# Side-chain recognition between an antibody Fv and the heme-degrading monooxygenase HmoB

A glutamine projected from a helix of the bacterial heme-degrading monooxygenase HmoB into the space between the VH and VL domains of a designed antibody Fv. In the starting model, both domains formed hydrogen bonds to it, while their loops reached past the helix to the neighboring β-strands.

Target sequence: MFVTMNRIPVAPEYVQRFEETFRQRARLVDRRPGFVRNLVLRPANPAEEPYVVMTFWESEAHFQDWVNSPGFKEGHAKSSTLPREAFRGPNRLETFEAITDSAQTEH

Starting Fv: VH: QVQLVQSGAEVKKPGASVKVSCKASGYTFTSYFMHWVRQAPGQGLEWMGRINPKSGEAKYAPRLQDRVTMTRDTSTSTVYMELSSLRSEDTAVYYCARLSPFFSNYWGQGTTVTVSS VL: DVVMTQSPLSLPVTLGQPASISCKSSQSLEYSEGLYFLNWFQQRPGQSPRRLIYWATRRDSGVPDRFSGSGSGTDFTLKISRVEAEDVGVYYCMQSLVLPYTFGQGTRLEIK

This is the structural model for those sequences.
């Protein structure tokens, strides 16, 4: 199980536009081979904490294939209408390989 | 520890084919693309393509797609790159590499292929 | 294909002095806001390449902090704050956003 967490520091006045943009992006990725699940997490403390886009894949190769795909570019083209002021700073991408998965391992 | 161990040097004549192997260990073989990159003497690096070891699906650089084939054997954690219709310009060191924009990259030791008449 | 252009192609440097290598892409390498799929590799004489920098600015594990990456959009820079003898080799930028992956031509760093 490969997991990504993209931490996106959204300015408070743009949260509604941001959330709508990501509802559309999630629809583009959910048909990709190896996609498991996507969550867009609203922070409990938005003045200090970023949104987190959390995506689960069967493998890193499946995620890399999506990143290099036309559907990924299409989603980014739509979200490019958000102004620079929508973000309080750069995104931070974190990536993980799961060492345990309670949904897959019984032994 | 991750290791990528390639097959030995090859000398081929123009028009022949070469098949280079790359055996992976120390990670989940089917979870990561394996890439092939070559380097002609005194020149830079050229990306040749990548294979998904789980599905066997490969994508190739357009310049090489008519002559290159990538395959794998999941039971031995080995990928193969075959280049056909060899030309003198194909003389190079051929690397397998686990290239990831997210995790550590690992490179094989390289395989020298010499194409001479 | 995304064209990656490095300059200079040859870089003689005095030991202990800084070095800077430019890489320009023919299109934006932005994955998401502020994140760029631009990599820097070092190839020492007779060795396989080794990644130094990923996402334009992040040092890979075990890379000395005298190496730093910067840039955005289409313009990227690798800097070595104080060149050491072990830094001799060829440096490549590579983009990993769009297939096919493409490298710059390489910059040969030499001690003069």
């Amino acid at each position: 199980m490969f997991v990504t967490m993209n931490r996106i520091p959204v300015a408070p006045e743009y949260v509604q536009r941001f959330e709508e943009t990501f509802r559309q992006r999630a629809r583009l990725v959910d048909r990709r081979p190896g996609f498991v699940r996507n969550l867009v997490l609203r922070p409990a403390n938005p003045a200090e904490e970023p949104y987190v886009v959390m995506t689960f894949w069967e493998s890193e190769a499946h995620f890399q294939d999506w990143v290099n795909s036309p559907g990924f570019k299409e989603g980014h083209a739509k979200s490019s209408t958000l102004p620079r002021e929508a973000f309080r700073g750069p995104n931070r991408l974190e990536t993980f390989e799961a060492i345990t998965d309670s949904a897959q391992t019984e032994h | 520890q991750v290791q990528l161990v390639q097959s030995g040097a090859e000398v081929k004549k123009p028009g022949a084919s070469v098949k280079v192997s790359c055996k992976a260990s120390g990670y989940t073989f089917t979870s990561y693309f394996m890439h092939w990159v070559r380097q002609a003497p005194g020149q830079g690096l050229e990306w040749m393509g990548r294979i998904n070891p789980k599905s066997g699906e490969a994508k190739y650089a357009p310049r090489l797609q008519d002559r290159v084939t990538m395959t794998r054997d999941t039971s031995t954690s080995t990928v193969y790159m075959e280049l056909s219709s060899l030309r003198s310009e194909d003389t190079a060191v051929y690397y397998c590499a686990r290239l990831s924009p997210f995790f550590s990259n690992y490179w094989g030791q390289g395989t020298t292929v010499t194409v001479s008449s | 294909d995304v064209v990656m252009t490095q300059s200079p192609l040859s870089l003689p440097v005095t030991l202990g002095q800084p070095a800077s290598i430019s890489c320009k892409s023919s299109q934006s390498l932005e994955y998401s806001e502020g994140l760029y799929f631009l990599n820097w590799f070092q190839q020492r004489p007779g060795q396989s390449p080794r990644r130094l920098i990923y996402w334009a600015t992040r040092r890979d594990s075990g890379v000395p902090d005298r190496f730093s990456g910067s840039g955005s959009g289409t313009d990227f820079t690798l800097k070595i704050s104080r060149v050491e003898a072990e830094d001799v080799g060829v440096y490549y930028c590579m983009q990993s956003l769009v297939l096919p992956y493409t490298f710059g031509q390489g910059t040969r760093l030499e001690i003069k």

All structures and outcomes were computed rather than measured, with the effect of each edit inferred from the predicted interface. Numbering ran sequentially along each chain and followed no antibody scheme. Binder residues carry the label VH or VL below, and all others belong to HmoB.

The glutamine, Gln64, shared its helix with the acidic Glu60 and Asp65, the nonpolar Phe63 and Val67, and the polar Asn68. The strands alongside presented Phe2, Leu93, Thr95 and Glu97. Each variant was compared with the parent sequence, meaning the best design up to that point.

## VH p.Phe102Tyr

The CDR-H3 edit VH p.Phe102Tyr left predicted binding about the same and was not kept. VH Phe102 had rested against Phe2, Glu60, Phe63, Leu93 and Thr95, where helix and strands met. Tyrosine added only a hydroxyl to the ring, but it could not be placed reliably, so its contacts offered no explanation.

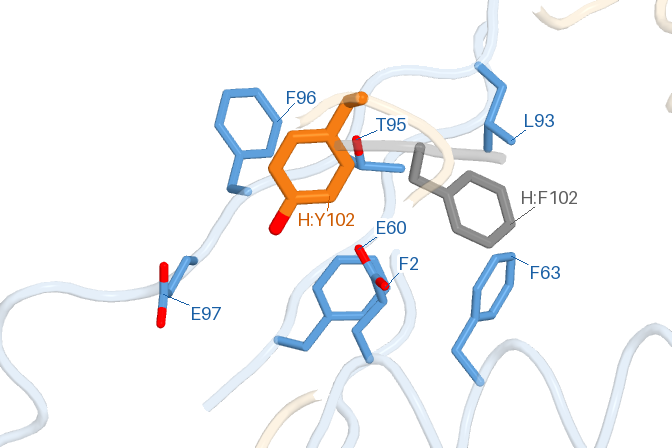
VH p.Phe102Tyr is shown with the old side chain in gray, the new one in orange, and target residues including Phe2, Phe63, Leu93 and Thr95 in blue. The close-ups each come from a single predicted structure, whose polar contacts are dashed; the text follows the consensus of the predictions, so the two can differ.

## VL p.Leu35Trp

In CDR-L1, VL p.Leu35Trp was neither favored nor disfavored by the calculation, and leucine stayed. VL Leu35 had lain against Asn91 and Leu93. The position of the much larger tryptophan was uncertain, leaving it unclear whether the indole could use the same surface.

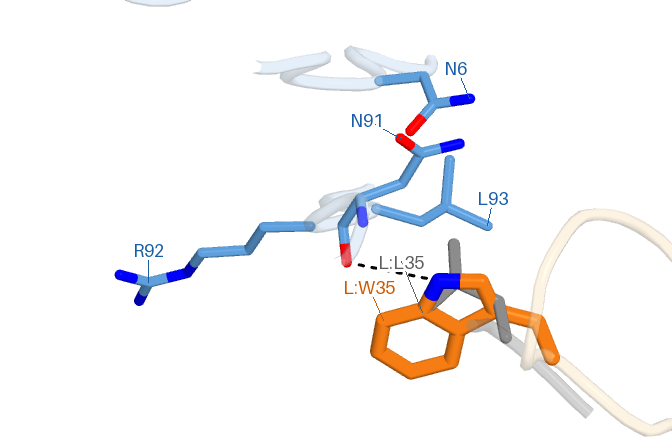
VL p.Leu35Trp is shown beside target Asn6, Asn91, Arg92 and Leu93.

## VH p.Leu99Phe

The variant carrying VH p.Leu99Phe ranked level with the parent sequence and was set aside. Both residues at this CDR-H3 position hydrogen-bonded to Gln64 through the backbone, which probably made the choice of side chain unimportant. Elsewhere, VL Glu33 gained a salt bridge with Arg84 and VL Arg58 a hydrogen bond to the Leu93 backbone, while VH Arg50 lost its bond to Gln64.

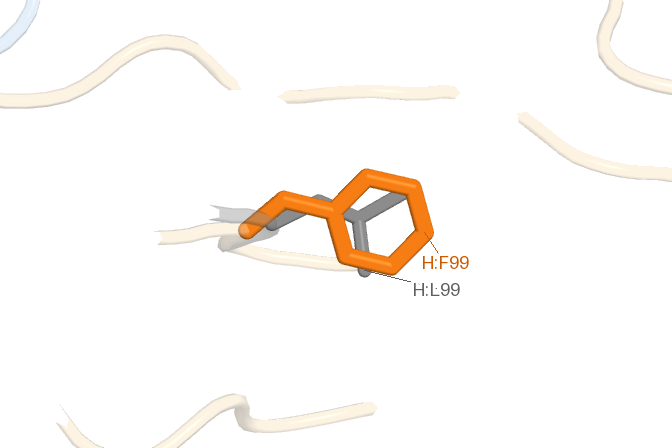
VH p.Leu99Phe is shown with no target residue near enough to be drawn.

## VL p.Glu33Arg

The charge reversal VL p.Glu33Arg was predicted to boost binding and entered the parent sequence. VL Glu33, in CDR-L1, had held Asn91 through a hydrogen bond between their backbones. Arginine preserved that bond and also lay against Phe87 and Asn91.

Arginine's long aliphatic stem and flat guanidinium group suit an aromatic neighbor, so the added contact was a plausible source of the gain. Charge alone would have been a poor guide, since the target's own positive Arg84 stood nearby.

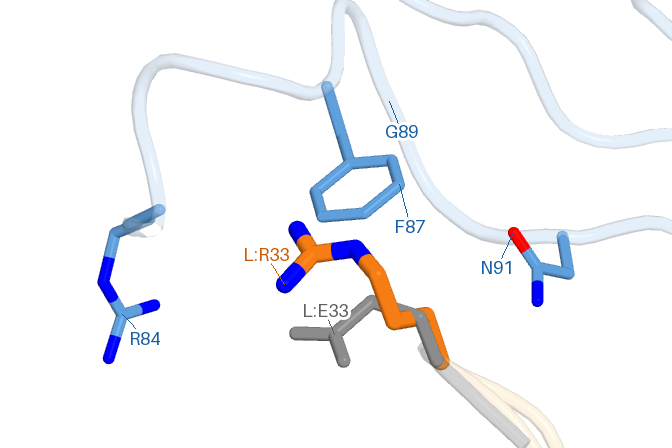
VL p.Glu33Arg is shown with target Arg84, Phe87, Gly89 and Asn91.

## VH p.Pro101Phe

The calculation favored VH p.Pro101Phe in CDR-H3, and the edit was carried forward. Proline had touched only Gln64. Phenylalanine spread along the helix over Phe63, Gln64 and Val67, and its backbone formed a hydrogen bond to Glu60. VL Arg58 also gained a bond to the Leu93 backbone, whereas VH Ser31 lost its main-chain bond with Glu60.

The ring probably helped by covering a nonpolar patch of the helix. Replacing proline also freed a backbone NH and relaxed a constraint on the loop, and this variant could not separate those effects.

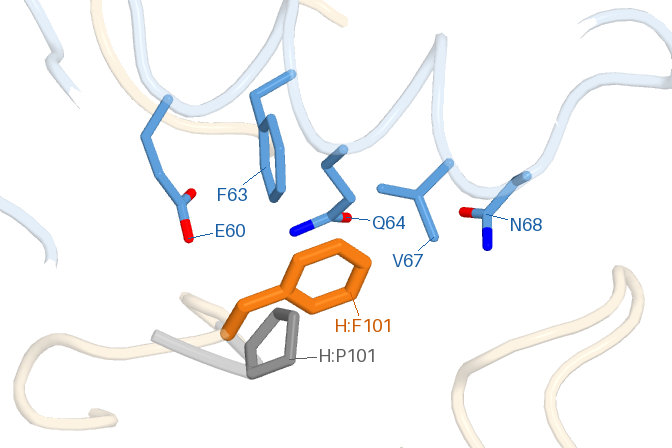
VH p.Pro101Phe is shown with target Glu60, Phe63, Gln64, Val67 and Asn68.

## VL p.Ser32Asn

Predicted binding was essentially unchanged by VL p.Ser32Asn, so serine remained. In the parent sequence, this CDR-L1 serine hydrogen-bonded to Asn6 and Asn91. Asparagine kept the bond and close contact with Asn91 but gave up Asn6. VH Arg50 meanwhile settled against Asn68, and VL Leu35 lost touch with Arg92. Either small polar residue seemed adequate beside Asn91.

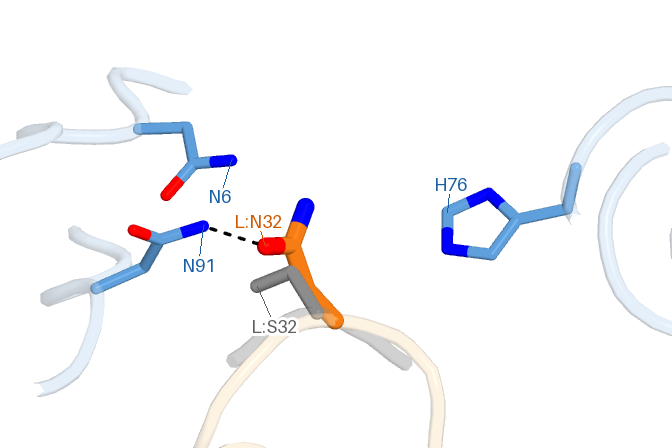
VL p.Ser32Asn is shown near target Asn6, His76 and Asn91.

## VL p.Leu97Phe

The CDR-L3 edit VL p.Leu97Phe made no appreciable difference to the calculation and was dropped. Leucine had engaged Asn68 through a backbone hydrogen bond. Phenylalanine retained it and reached Val67, Phe72 and Lys73, while the VH Phe102 backbone gained a bond to Glu60. The contacts did not explain why this larger footprint brought no advantage.

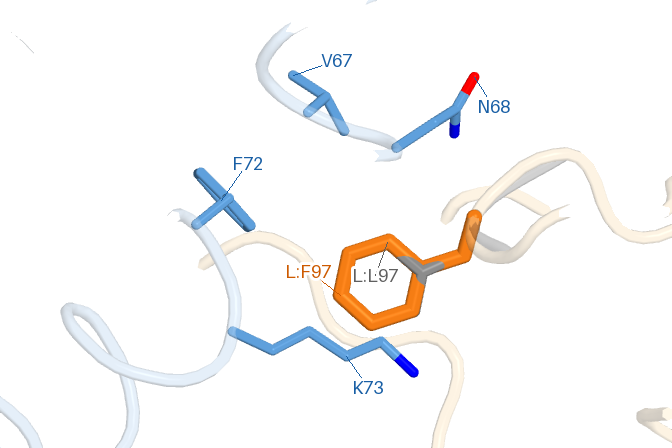
VL p.Leu97Phe is shown with target Val67, Asn68, Phe72 and Lys73.

## VH p.Phe102Ser

VH p.Phe102Ser was predicted to boost binding by a large margin, and this variant became the parent sequence. The CDR-H3 phenylalanine had contacted Phe2, Phe63, Leu93 and Thr95. Serine exchanged all of that for a hydrogen bond to Thr95.

The surrounding interface also shifted. VL Trp55 came against Thr95, VH Arg50 came against Gln64, and VH Ser31 recovered its main-chain bond with Glu60. In return, VH Phe103 lost contact with Glu60 and VL Tyr101 lost its bond to Gln64. One reading was that the ring had crowded the site despite its many contacts, whereas serine could pair with the polar threonine and let neighboring residues settle.

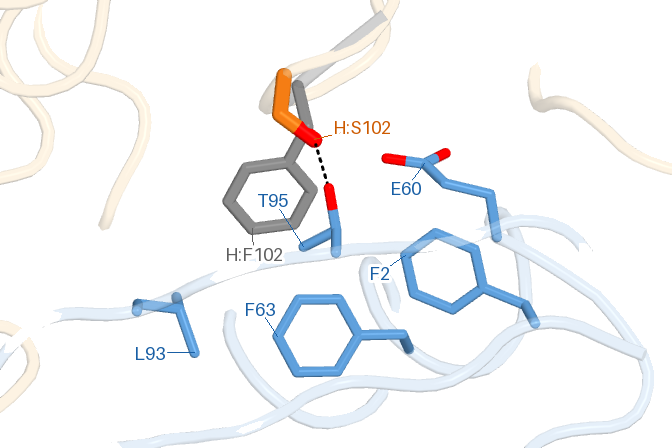
VH p.Phe102Ser is shown among target Phe2, Glu60, Phe63, Leu93 and Thr95.

## VL p.Gln27Glu

The calculation was indifferent to VL p.Gln27Glu in CDR-L1, and glutamine was retained. Its hydrogen bond to Lys73 became a salt bridge in the variant. A charged group costs more to remove from water than a neutral amide, which may have offset the added attraction.

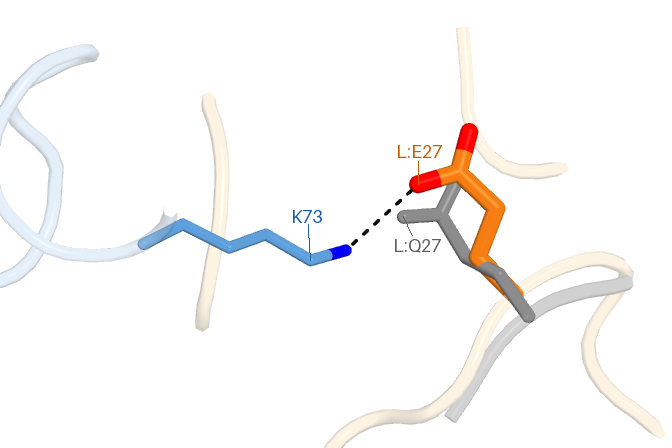
VL p.Gln27Glu is shown beside target Lys73.

## VH p.Arg50Lys

With VH p.Arg50Lys in CDR-H2, predicted binding held steady, and the edit was not adopted. Arginine had hydrogen-bonded to Gln64 and Asn68, leaned on Gln64 and formed a salt bridge with Asp65. Lysine preserved only the hydrogen bonds. This suggested that the salt bridge and the extra surface contact were dispensable in this setting.

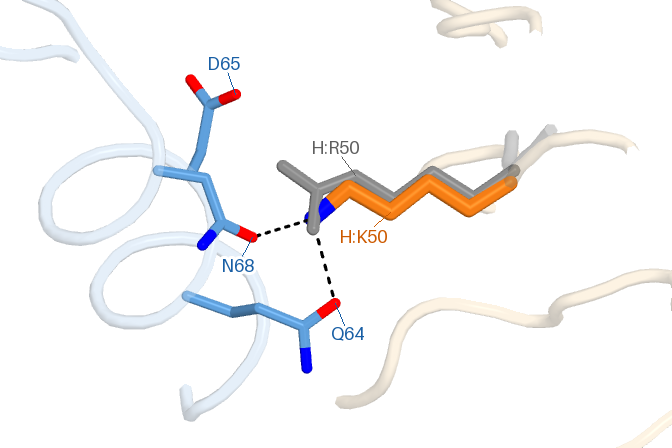
VH p.Arg50Lys is shown with target Gln64, Asp65 and Asn68.

## VH p.Ser102Tyr

VH p.Ser102Tyr was predicted to diminish binding, so serine stayed in CDR-H3. Tyrosine touched Thr95 without reproducing serine's hydrogen bond to it. The contacts of VL Trp55 with Thr95 and of VH Arg50 against Gln64, which had arrived with serine, disappeared. VL Arg58 also lost its bond to the Leu93 backbone, although VL Tyr101 regained its bond to Gln64.

A hydroxyl alone was apparently not enough when carried at the end of a ring. Tyrosine had earlier ranked level with phenylalanine, and both fell below serine, which pointed to a preference for a short side chain.

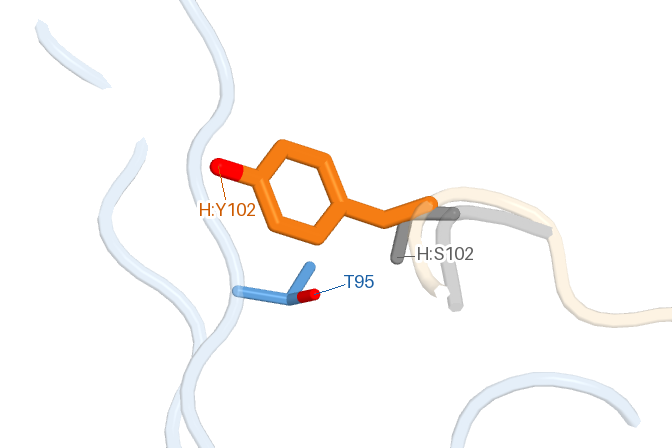
VH p.Ser102Tyr is shown next to target Thr95.

## VL p.Leu35Val

The CDR-L1 edit VL p.Leu35Val was favored by the calculation and joined the parent sequence. Leucine had contacted Asn91, Arg92 and Leu93, and the shorter valine kept Asn91 and Leu93. Nearby, VL Phe37 gained contact with Leu93, while VL Gln27 lost its hydrogen bond to Lys73.

A compact, β-branched side chain may have let the loop fit more closely around Leu93. The earlier neutral result with tryptophan, though its placement was uncertain, cautioned against a simple rule of size.

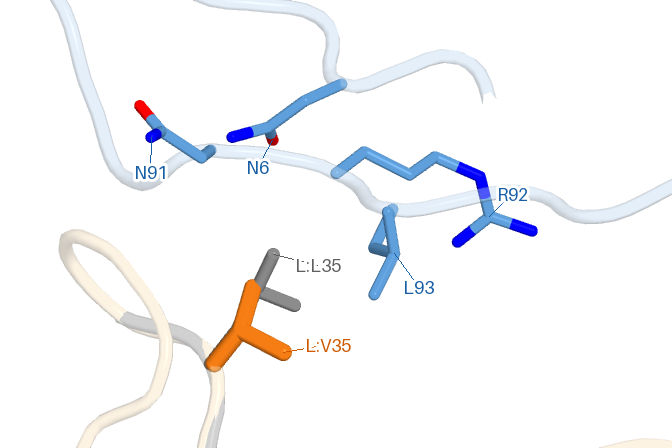
VL p.Leu35Val is shown with target Asn6, Asn91, Arg92 and Leu93.

## VH p.Phe103Arg

No clear change in predicted binding followed VH p.Phe103Arg, and the parent sequence stood. This CDR-H3 phenylalanine had covered Phe2, Phe96 and Glu97 on the strands. Arginine still lay against Phe2 and Glu97, adding a salt bridge with Glu97 and a hydrogen bond to the Thr95 backbone. The polar gains may have balanced the lost aromatic contact with Phe96.

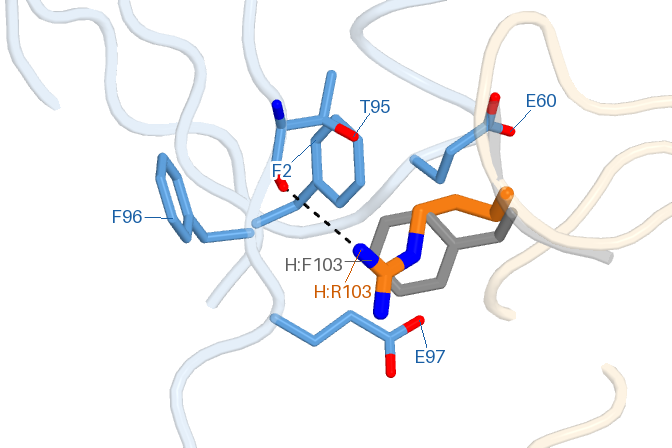
VH p.Phe103Arg is shown with target Phe2, Glu60, Thr95, Phe96 and Glu97.

## VH p.Phe103Ile

VH p.Phe103Ile came out about even with the parent sequence and was not carried forward. Isoleucine kept the contacts with Phe2 and Glu97 and touched Glu60 in place of Phe96. VH Ser31 and VH Ser100 both lost hydrogen bonds to Glu60. Every residue tried at this position reached Phe2 and Glu97, suggesting that an aromatic ring was not needed to cover that surface.

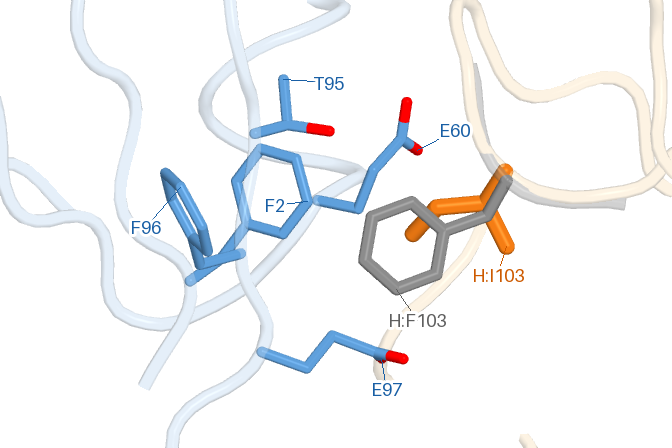
VH p.Phe103Ile is shown among target Phe2, Glu60, Thr95, Phe96 and Glu97.

## VH p.His35Asn

In CDR-H1, VH p.His35Asn was neutral in the calculation, and histidine was kept. Histidine had hydrogen-bonded to Gln64, whereas the shorter asparagine made no consistent contact with HmoB. The salt bridge with Asp65 passed from VH Arg50 to VH Lys59, and VH Ser31 lost its main-chain bond with Glu60. Gln64 had other partners, which perhaps made the loss of histidine tolerable.

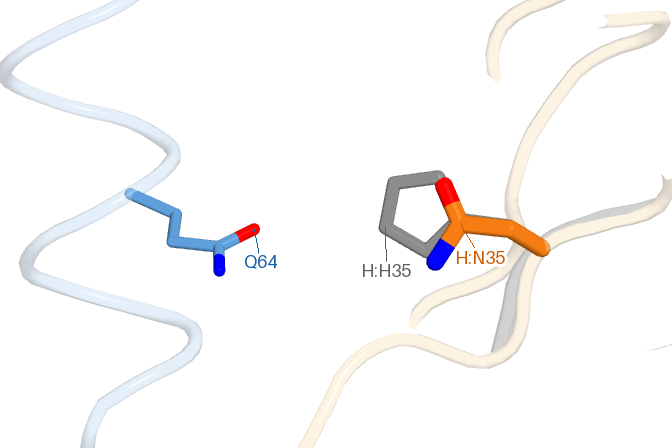
VH p.His35Asn is shown beside target Gln64.

## The resulting Fv

The best design combined VH p.Pro101Phe, VH p.Phe102Ser, VL p.Glu33Arg and VL p.Leu35Val. The calculation strongly favored it over the starting Fv, and its interface was predicted with confidence.

Final Fv: VH: QVQLVQSGAEVKKPGASVKVSCKASGYTFTSYFMHWVRQAPGQGLEWMGRINPKSGEAKYAPRLQDRVTMTRDTSTSTVYMELSSLRSEDTAVYYCARLSFSFSNYWGQGTTVTVSS VL: DVVMTQSPLSLPVTLGQPASISCKSSQSLEYSRGVYFLNWFQQRPGQSPRRLIYWATRRDSGVPDRFSGSGSGTDFTLKISRVEAEDVGVYYCMQSLVLPYTFGQGTRLEIK

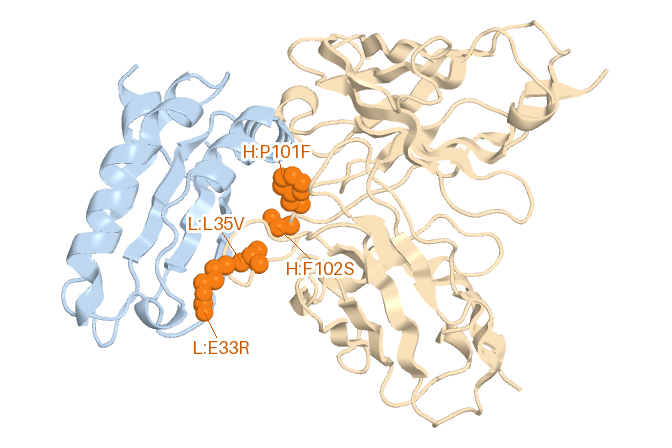
The whole final complex is shown with HmoB in pale blue, the Fv in pale orange, and side chains that differ from the start as orange spheres.

## What the predictions favored against HmoB

Along the helix, the favored design surrounded Gln64 and Asn68 with hydrogen-bond partners. VH His35, VH Arg50 and the VH Leu99 backbone engaged Gln64, while VH Arg50, VL Tyr101 and the CDR-L3 backbone engaged Asn68. Aromatic side chains covered the adjoining surface. Among them, VH Phe101 was preferred to proline over Phe63 and Val67, whereas VH Phe33 and VL Tyr31 were never varied.

On the strands and the adjacent loop, the clearest preference was for a small polar residue at VH position 102, able to hydrogen-bond to Thr95. The predictions also favored arginine over glutamate at VL position 33, beside Phe87, and a compact nonpolar valine at VL position 35, against Asn91 and Leu93. VH position 103 accepted aromatic, aliphatic or basic side chains that reached Phe2 and Glu97.

Larger rings at VH position 99 and VL position 97 brought no predicted benefit, and neither did new salt bridges to Lys73 or Glu97. The main feature to avoid was aromatic bulk at VH position 102: the predictions favored a CDR-H3 that laid a ring on the helix at position 101 and followed it with a short polar side chain facing Thr95.